Interviewer: The target is a recombinase family protein from Acetobacteraceae, possibly a single domain of it: MGKYGYARVSTSRQQTDNQVTDLLREGVNEDSIVTETISGATSWKTRPALKRLVRKLHAGDTLIVAKLDRLGRNALDVLTLIDVLKKRGVAVRILNLGIDTSGAGGKLFLLLLAGFAEFERNIIRERVLSGLETAKARGTRLGRRPSLLEEDLAQARRLKAQGLSAREVAKLLHVSKMTAWRAMNS

The starting design is a 63-residue minibinder: SLIKQLYDLFYKPIEKDFGGDPEKVKKMMKVLRKEIKKIRKNGPDNFMSILISLIAAILDVDQ

The predicted pose of the binder on its target:
């Protein structure tokens, strides 16, 4: 049963020293601390060092991070990681919050995280709908087309990156699910 | 509205965990209102910061 640490910075000029110091104080061996230079805007699934670390974690292990935002780009991304680890019997400890997902406050933390993930999706949907309503008000001058413009393709890719499904993107852009899927993967 | 969305998403789960302590529920609702004002002023790019602030405040109330 081991303690593992993860530290992340966005640029090579930044240093992980404060995060590493906090992890060492928590009892993580230096050899069990993984560091990574990668954008915080990337999913945990696309972070090579974090993904390798997650693959080796087993029941009874604990993953420790200095801050919540080290684990993912948004609430949904963090929630999916924690759910994967919980199913394996791996606890997550977040030092700046005093949280351990196996502890007494773990359930409340997960409920709040799930609520924020849904809130984030609702706000993203409202922004896209507001932008579409503005474009629709002007779109009588632009005409209506069965296919997507390049700007719409970029929007579909952004919506995919934010965690929306092909069905949700299709509804927002008023296209078929297949067209949305193609745009999201372009 | 954002206040209603946060209320609907958080109130019932939190009431189940804090329902025997109305002062904790009051404090949490005050924190939610404060954080919603920040979202309206600054936009949704602050969601991780807001999540961290909210969780820290609720854990302090729980202790």
């Amino acid at each position: 049963m081991g303690k593992y640490g993860y530290a992340r910075v966005s640029t090579s000029r930044q240093q992980t020293d404060n995060q590493v110091t906090d992890l060492l104080r928590e009892g993580v061996n230096e050899d069990s601390i993984v560091t990574e230079t990668i954008s915080g805007a990337t999913s945990w699934k696309t972070r090579p060092a974090l993904k390798r670390l997650v693959r080796k974690l087993h029941a009874g292990d604990t993953l420790i991070v200095a801050k919540l935002d080290r684990l993912g780009r948004n609430a949904l991304d963090v929630l999916t990681l924690i759910d994967v680890l919980k199913k394996r019997g791996v606890a997550v400890r977040i030092l700046n919050l005093g949280i351990d997902t196996s502890g007494a406050g773990g359930k409340l933390f997960l409920l709040l995280l799930a609520g924020f993930a849904e809130f984030e999706r609702n706000i993203i949907r409202e922004r896209v709908l507001s932008g579409l309503e503005t474009a629709k008000a002007r779109g009588t001058r632009l005409g209506r087309r069965p296919s997507l413009l390049e700007e719409d393709l970029a929007q579909a890719r952004r919506l995919k990156a934010q965690g929306l499904s092909a069905r949700e993107v299709a509804k927002l852009l008023h296209v078929s699910k297949m067209t949305a899927w193609r745009a999201m993967n372009s | 509205s954002l206040i209603k969305q946060l209320y609907d998403l958080f109130y019932k789960p939190i009431e189940k965990d804090f329902g025997g302590d109305p002062e904790k529920v009051k404090k949490m609702m005050k924190v939610l209102r404060k954080e919603i004002k920040k979202i309206r002023k600054n936009g949704p790019d602050n969601f991780m910061s807001i999540l961290i602030s909210l969780i820290a405040a609720i854990l302090d109330v729980d202790q």

How does it sit?

Designer: Its first and third helices cover a largely hydrophobic patch. Helix 1 lies along the target's Leu108, Leu111, Leu112 and Phe119, while helix 3 reaches Leu68, Leu97, Phe116 and Ile123. Every residue discussed with a number above 63 belongs to the target. All structures and outcomes here are computed, not measured.

Interviewer: The binder's Pro44, in helix 3, only grazes the target's Ile123 and Arg127. Does Pro44Trp make a stronger binder, a weaker one, or no change?

Designer: A weaker one, by prediction, so the start remains the running best. The variant has no reliable pose, leaving the cause unclear.

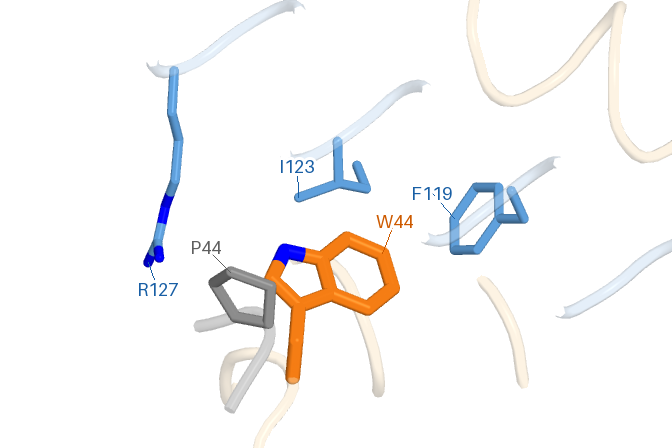
Pro44Trp near Phe119, Ile123 and Arg127, with the old side chain gray, the new one orange and target residues blue. Here and below, any dashes link polar atoms that lie close in one sampled model; the description keeps to bonds found in a majority of the models.

Interviewer: Asp17, in helix 1, rests against the target's Leu108. Is Asp17His deleterious?

Designer: No, it is predicted to be highly advantageous and becomes the running best. His17 packs against Lys107, and the binder's Ile36, Ile39 and Ile58 gain hydrophobic contacts, though some others lapse. Removing a negative charge beside a leucine may let the binder settle better.

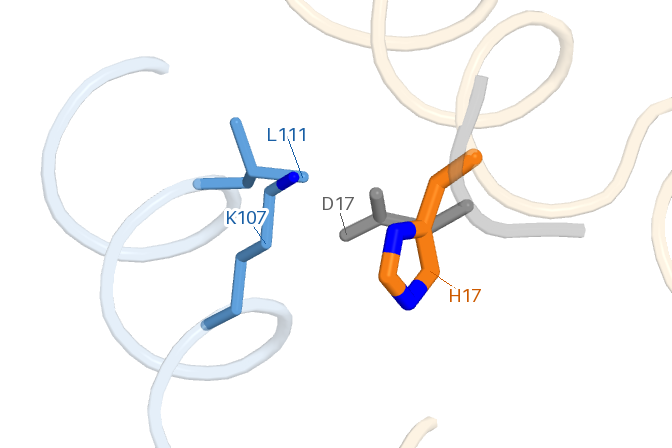
Asp17His near Lys107 and Leu111, with the old binder overlaid on the new pose.

Interviewer: In helix 1, Leu2 touches the target's Phe119, and Leu9 touches Glu118 and Phe119. Is Leu2Lys/Leu9Ile enhancing, neutral or detrimental?

Designer: Detrimental to predicted affinity. Lys2 trades its packing for a salt bridge with Glu126, and Ile9 adds Gly115, but Gln5 stops packing against Asn122 and Ile58 leaves Leu108. The pair alone cannot show which mutation is responsible.

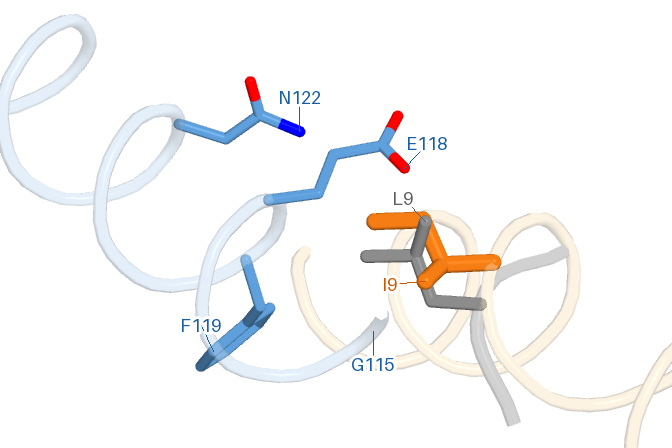
Leu9Ile beside Gly115, Glu118, Phe119 and Asn122.

Interviewer: Does Leu9Ile by itself, at that same Glu118 and Phe119 contact, favour binding or disfavour it?

Designer: The model disfavours it. Ile9 again reaches Gly115, and the same Gln5 and Ile58 contacts disappear, so those losses do not require Lys2. Isoleucine branches close to the backbone, which may shift the helix among these particular neighbours.

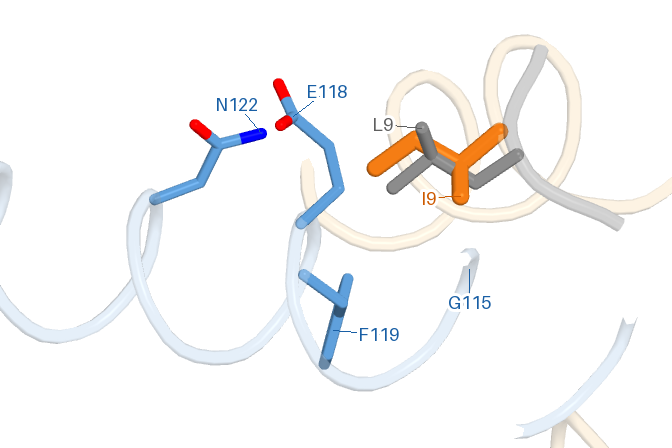
Leu9Ile against Gly115, Glu118, Phe119 and Asn122.

Interviewer: And with Leu9Tyr there, is complex formation favoured or disfavoured?

Designer: Neither; the prediction is about the same, and the running best stays. Tyr9 keeps the old contacts, adds Gly115 and hydrogen-bonds to Asn122, while Gln5 loses its own bond to Asn122. That looks like an even trade.

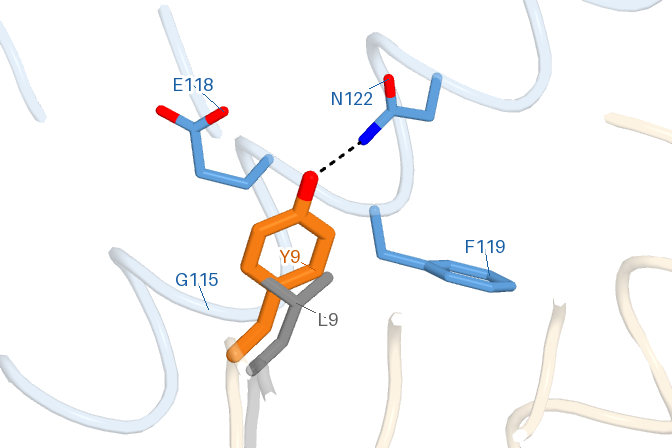
Leu9Tyr beside Gly115, Glu118, Phe119 and Asn122.

Interviewer: Leu2 lies on the target's Phe119, and Phe10, also in helix 1, on Gly115 and Phe116. Is Leu2Lys/Phe10Tyr stronger, weaker or unchanged?

Designer: Much weaker, as computed. No trustworthy pose emerges, so contacts cannot explain it or divide the blame.

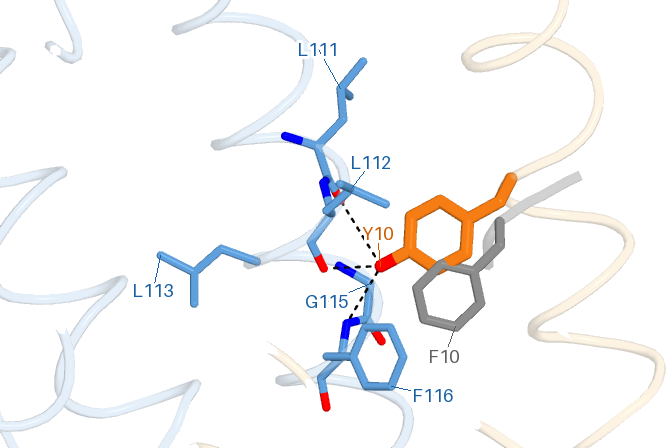
Phe10Tyr near Leu111, Leu112, Leu113, Gly115 and Phe116.

Interviewer: Met29, in helix 2, has no lasting target contact, while Ile58, in helix 3, packs against Leu108 and Leu112. Is Met29Lys/Ile58Leu deleterious?

Designer: Yes, it is expected to be. Lys29 also stays clear of the target, and Leu58 keeps Leu112 but loses Leu108. That gap may matter, although both mutations remain suspects.

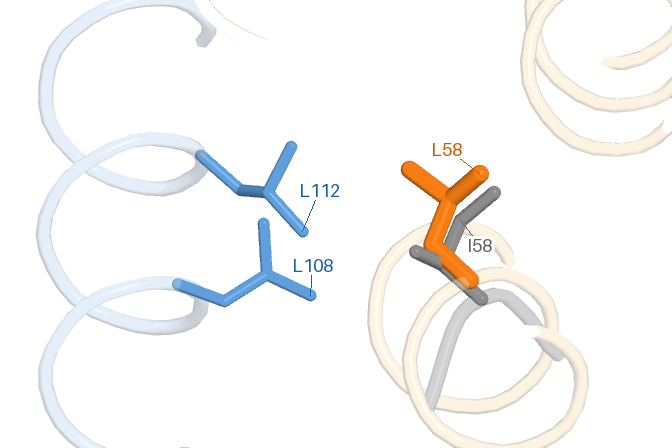
Ile58Leu beside Leu108 and Leu112.

Interviewer: Tyr11, in helix 1, makes no consistent contact with the target. How would you classify Tyr11Leu?

Designer: Strongly detrimental in the model. Leu11 makes none either. Elsewhere Ile58 loses Leu108 while other contacts appear, which hardly explains so large a drop. Perhaps the tyrosine supports the binder's own fold.

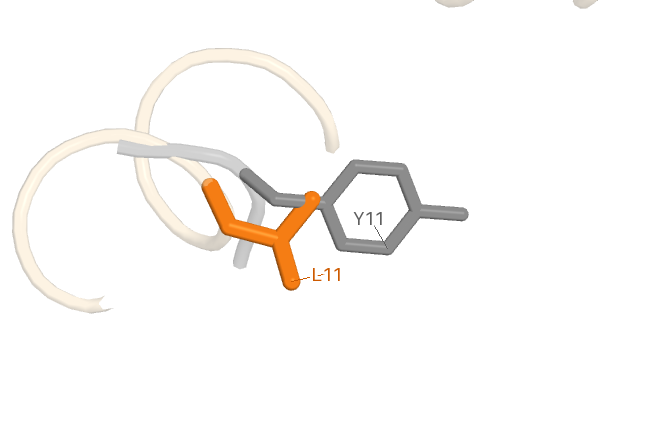
Tyr11Leu, with the old binder overlaid on the new pose and no target residue near enough to draw.

Interviewer: In the running best, Leu6 has no persistent target contact, Leu9 meets Glu118 and Phe119, and Phe10 meets Gly115 and Phe116. Does Leu6Val/Leu9Ile/Phe10Tyr, all in helix 1, favour binding?

Designer: It is predicted to favour it greatly, and all three carry forward into the running best. Val6 reaches Phe119, and Ile9 adds Gly115. Tyr10 packs against Leu111, Leu112 and Gly115 and hydrogen-bonds to the backbone of Leu112 and Phe116. Ile39 also gains a backbone hydrogen bond with Arg127.

Tyrosine can offer both a ring for packing and a hydroxyl for bonding, but no single mutation earns the credit. Leu9Ile fares worse alone, and Phe10Tyr much worse alongside Leu2Lys, so the fit probably depends on the combination.

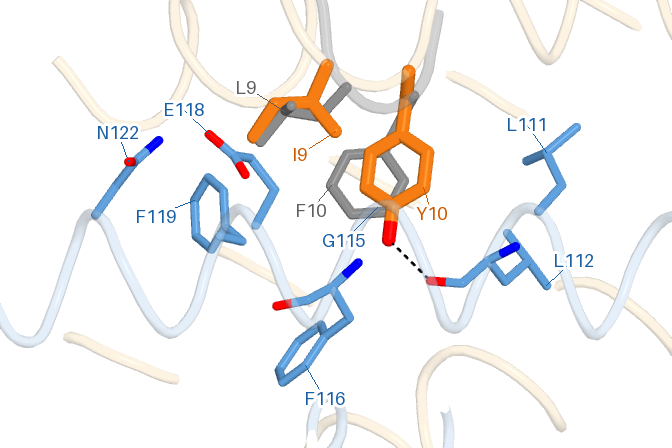
Phe10Tyr and Leu9Ile against Leu111, Leu112, Gly115, Phe116, Glu118, Phe119 and Asn122.

Interviewer: Pro13, in helix 1, sits against the target's Leu111. Is complex formation favoured or disfavoured by Pro13Val?

Designer: Heavily disfavoured, the model says. Val13 still touches Leu111, but Tyr10 and Ile14 lose it, and Tyr10 drops its hydrogen bond to Phe116. Proline often bends a helix, and that shape may position its neighbours.

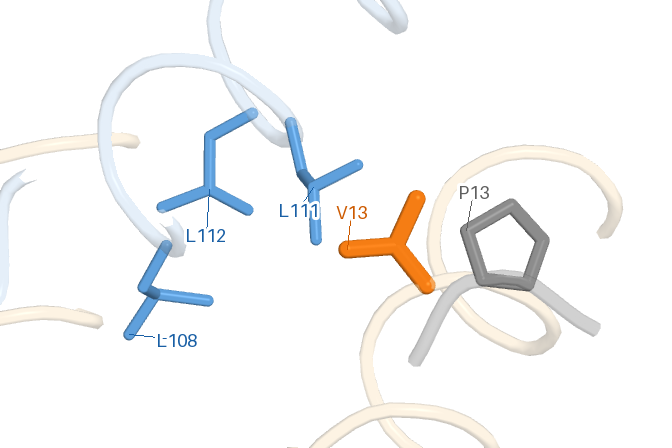
Pro13Val near Leu108, Leu111 and Leu112.

Interviewer: Leu51, in helix 3, nestles among the target's Leu68, Ala75, Leu113 and Phe116. Which bin does Leu51Phe belong in: stronger, weaker or no change?

Designer: Weaker predicted binding. Phe51 gains Phe109 and Leu112 but gives up Ala75, while Leu54 loses Leu112 and Ile39 its bond to Arg127. The larger ring may crowd a space that leucine already fills.

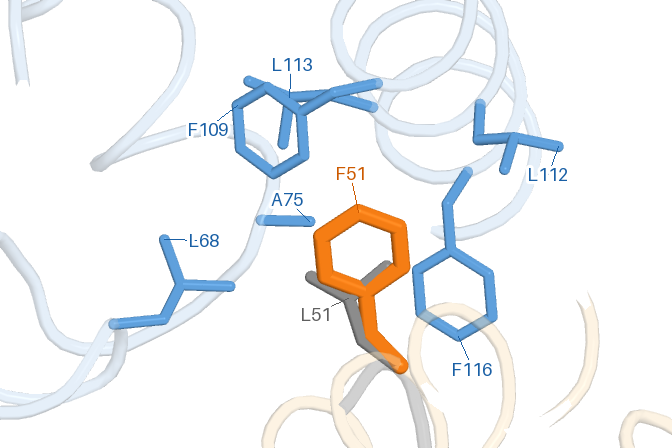
Leu51Phe among Leu68, Ala75, Phe109, Leu112, Leu113 and Phe116, with the old binder overlaid on the new pose.

Interviewer: Lys41, in helix 2, has no stable target contact, and Ala56, in helix 3, just brushes Leu97. Is Lys41Arg/Ala56Lys deleterious?

Designer: No, it is computed to be advantageous, and both join the running best. Arg41 stays off the target, while Lys56 packs against Leu97. Lysine's long hydrocarbon stem could cover that leucine with its charge left in water, though neither mutation is tested alone.

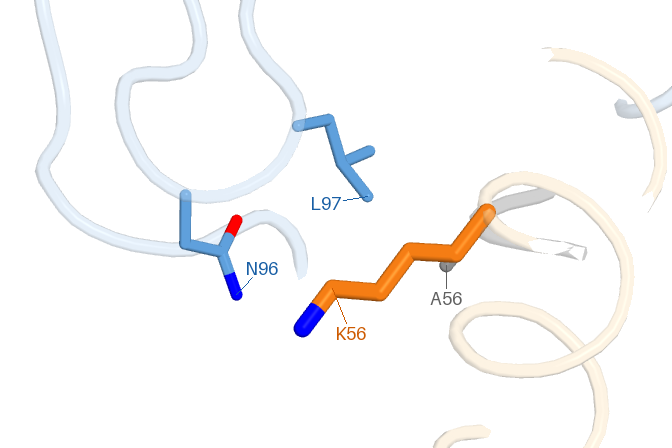
Ala56Lys beside Asn96 and Leu97.

Interviewer: Pro13 contacts the target's Leu111, Glu23 in helix 2 has no regular partner there, and Phe47 in helix 3 contacts Phe116, Glu120 and Ile123. Is Pro13Val/Glu23Lys/Phe47Leu enhancing, neutral or detrimental?

Designer: The predicted effect is detrimental. Val13 adds Leu112, Lys23 stays away from the target, and Leu47 loses Glu120. Tyr10 and Ile14 suffer the same losses as with Pro13Val alone, making that mutation the likeliest cause.

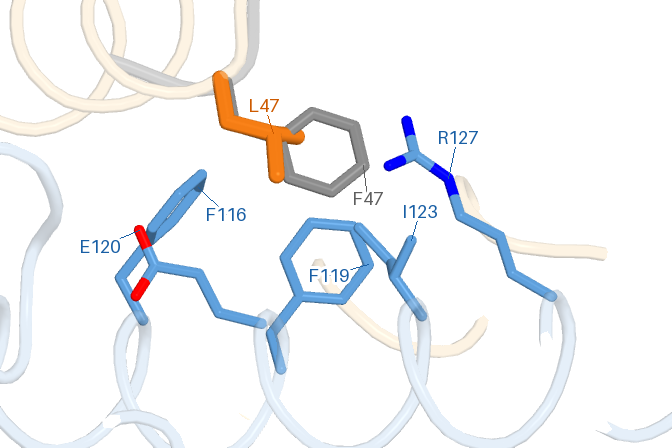
Phe47Leu near Phe116, Phe119, Glu120, Ile123 and Arg127.

Interviewer: Ile58 spans the target's Leu108 and Leu112. Does Ile58Leu on its own favour or disfavour binding?

Designer: It sharply disfavours it in the prediction. Leu58 again keeps only Leu112. The binder's Phe18 also loses Leu108, and Ile39 loses Phe119 and Arg127. The two side chains are the same size, so isoleucine's branching seems to be what suits this spot.

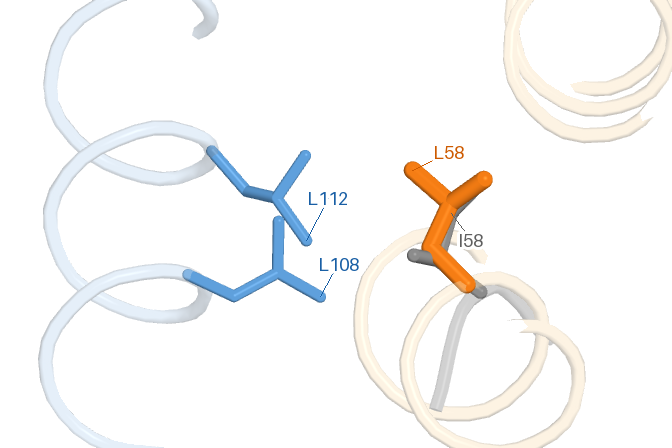
Ile58Leu against Leu108 and Leu112.

Interviewer: Phe47 lies against the target's Phe116, Glu120 and Ile123. Is complex formation favoured or disfavoured by Phe47Leu alone?

Designer: Neither; it is modelled as roughly unaffected, and the running best stands. Leu47 retains only Phe116, and Ile39 and Asn42 lose their backbone bonds with Arg127, while Ile36 gains Phe116. Those lost contacts may be dispensable.

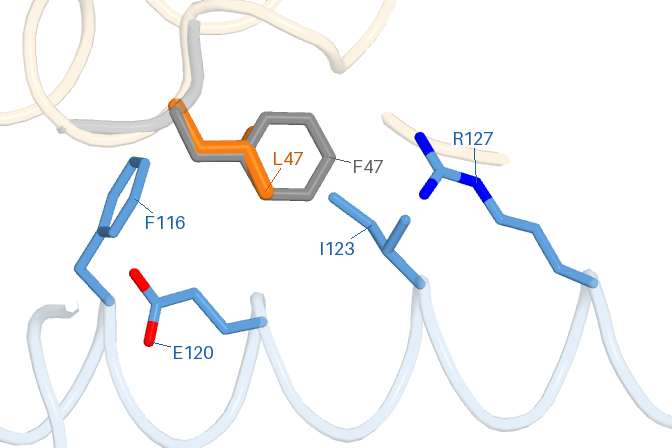
Phe47Leu beside Phe116, Glu120, Ile123 and Arg127.

Interviewer: Which design is best overall?

Designer: The one carrying Leu6Val/Leu9Ile/Phe10Tyr/Asp17His/Lys41Arg/Ala56Lys. It is predicted to bind far better than the start, with a confidently modelled interface: SLIKQVYDIYYKPIEKHFGGDPEKVKKMMKVLRKEIKKIRRNGPDNFMSILISLIKAILDVDQ

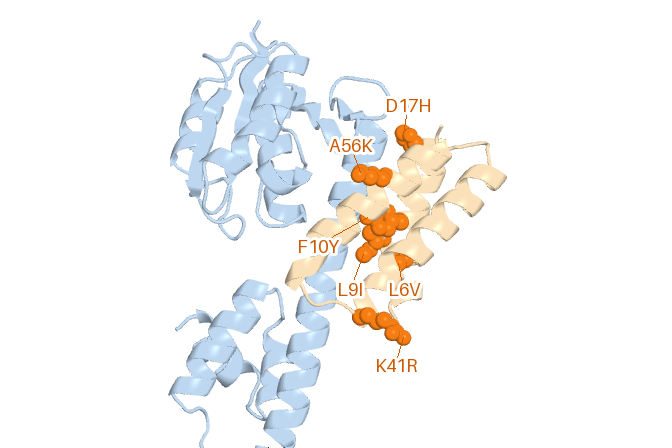
The final complex, with the target pale blue, the binder pale orange and side chains that differ from the start as orange spheres.

Interviewer: What does this target want from a binder?

Designer: The predictions favour closely fitted hydrophobic cover of the target helix running from Leu108 to Ile123. On the binder's helix 1, that means histidine rather than aspartate at 17, proline at 13, and Val6, Ile9 and Tyr10 taken together. Helix 2 lays Ile36 and Ile39 on the target's Phe119. Helix 3 does best with leucine at 51 and isoleucine at 58, accepts phenylalanine or leucine at 47, and takes Lys56 in company with Arg41.

The predictions argue against tryptophan at 44, phenylalanine at 51, valine at 13 and leucine at 58, and neither variant with Lys2 helps. They also favour keeping Tyr11, even though it sits away from the target. Added contacts alone are a poor guide, since a new side chain can cost its neighbours theirs.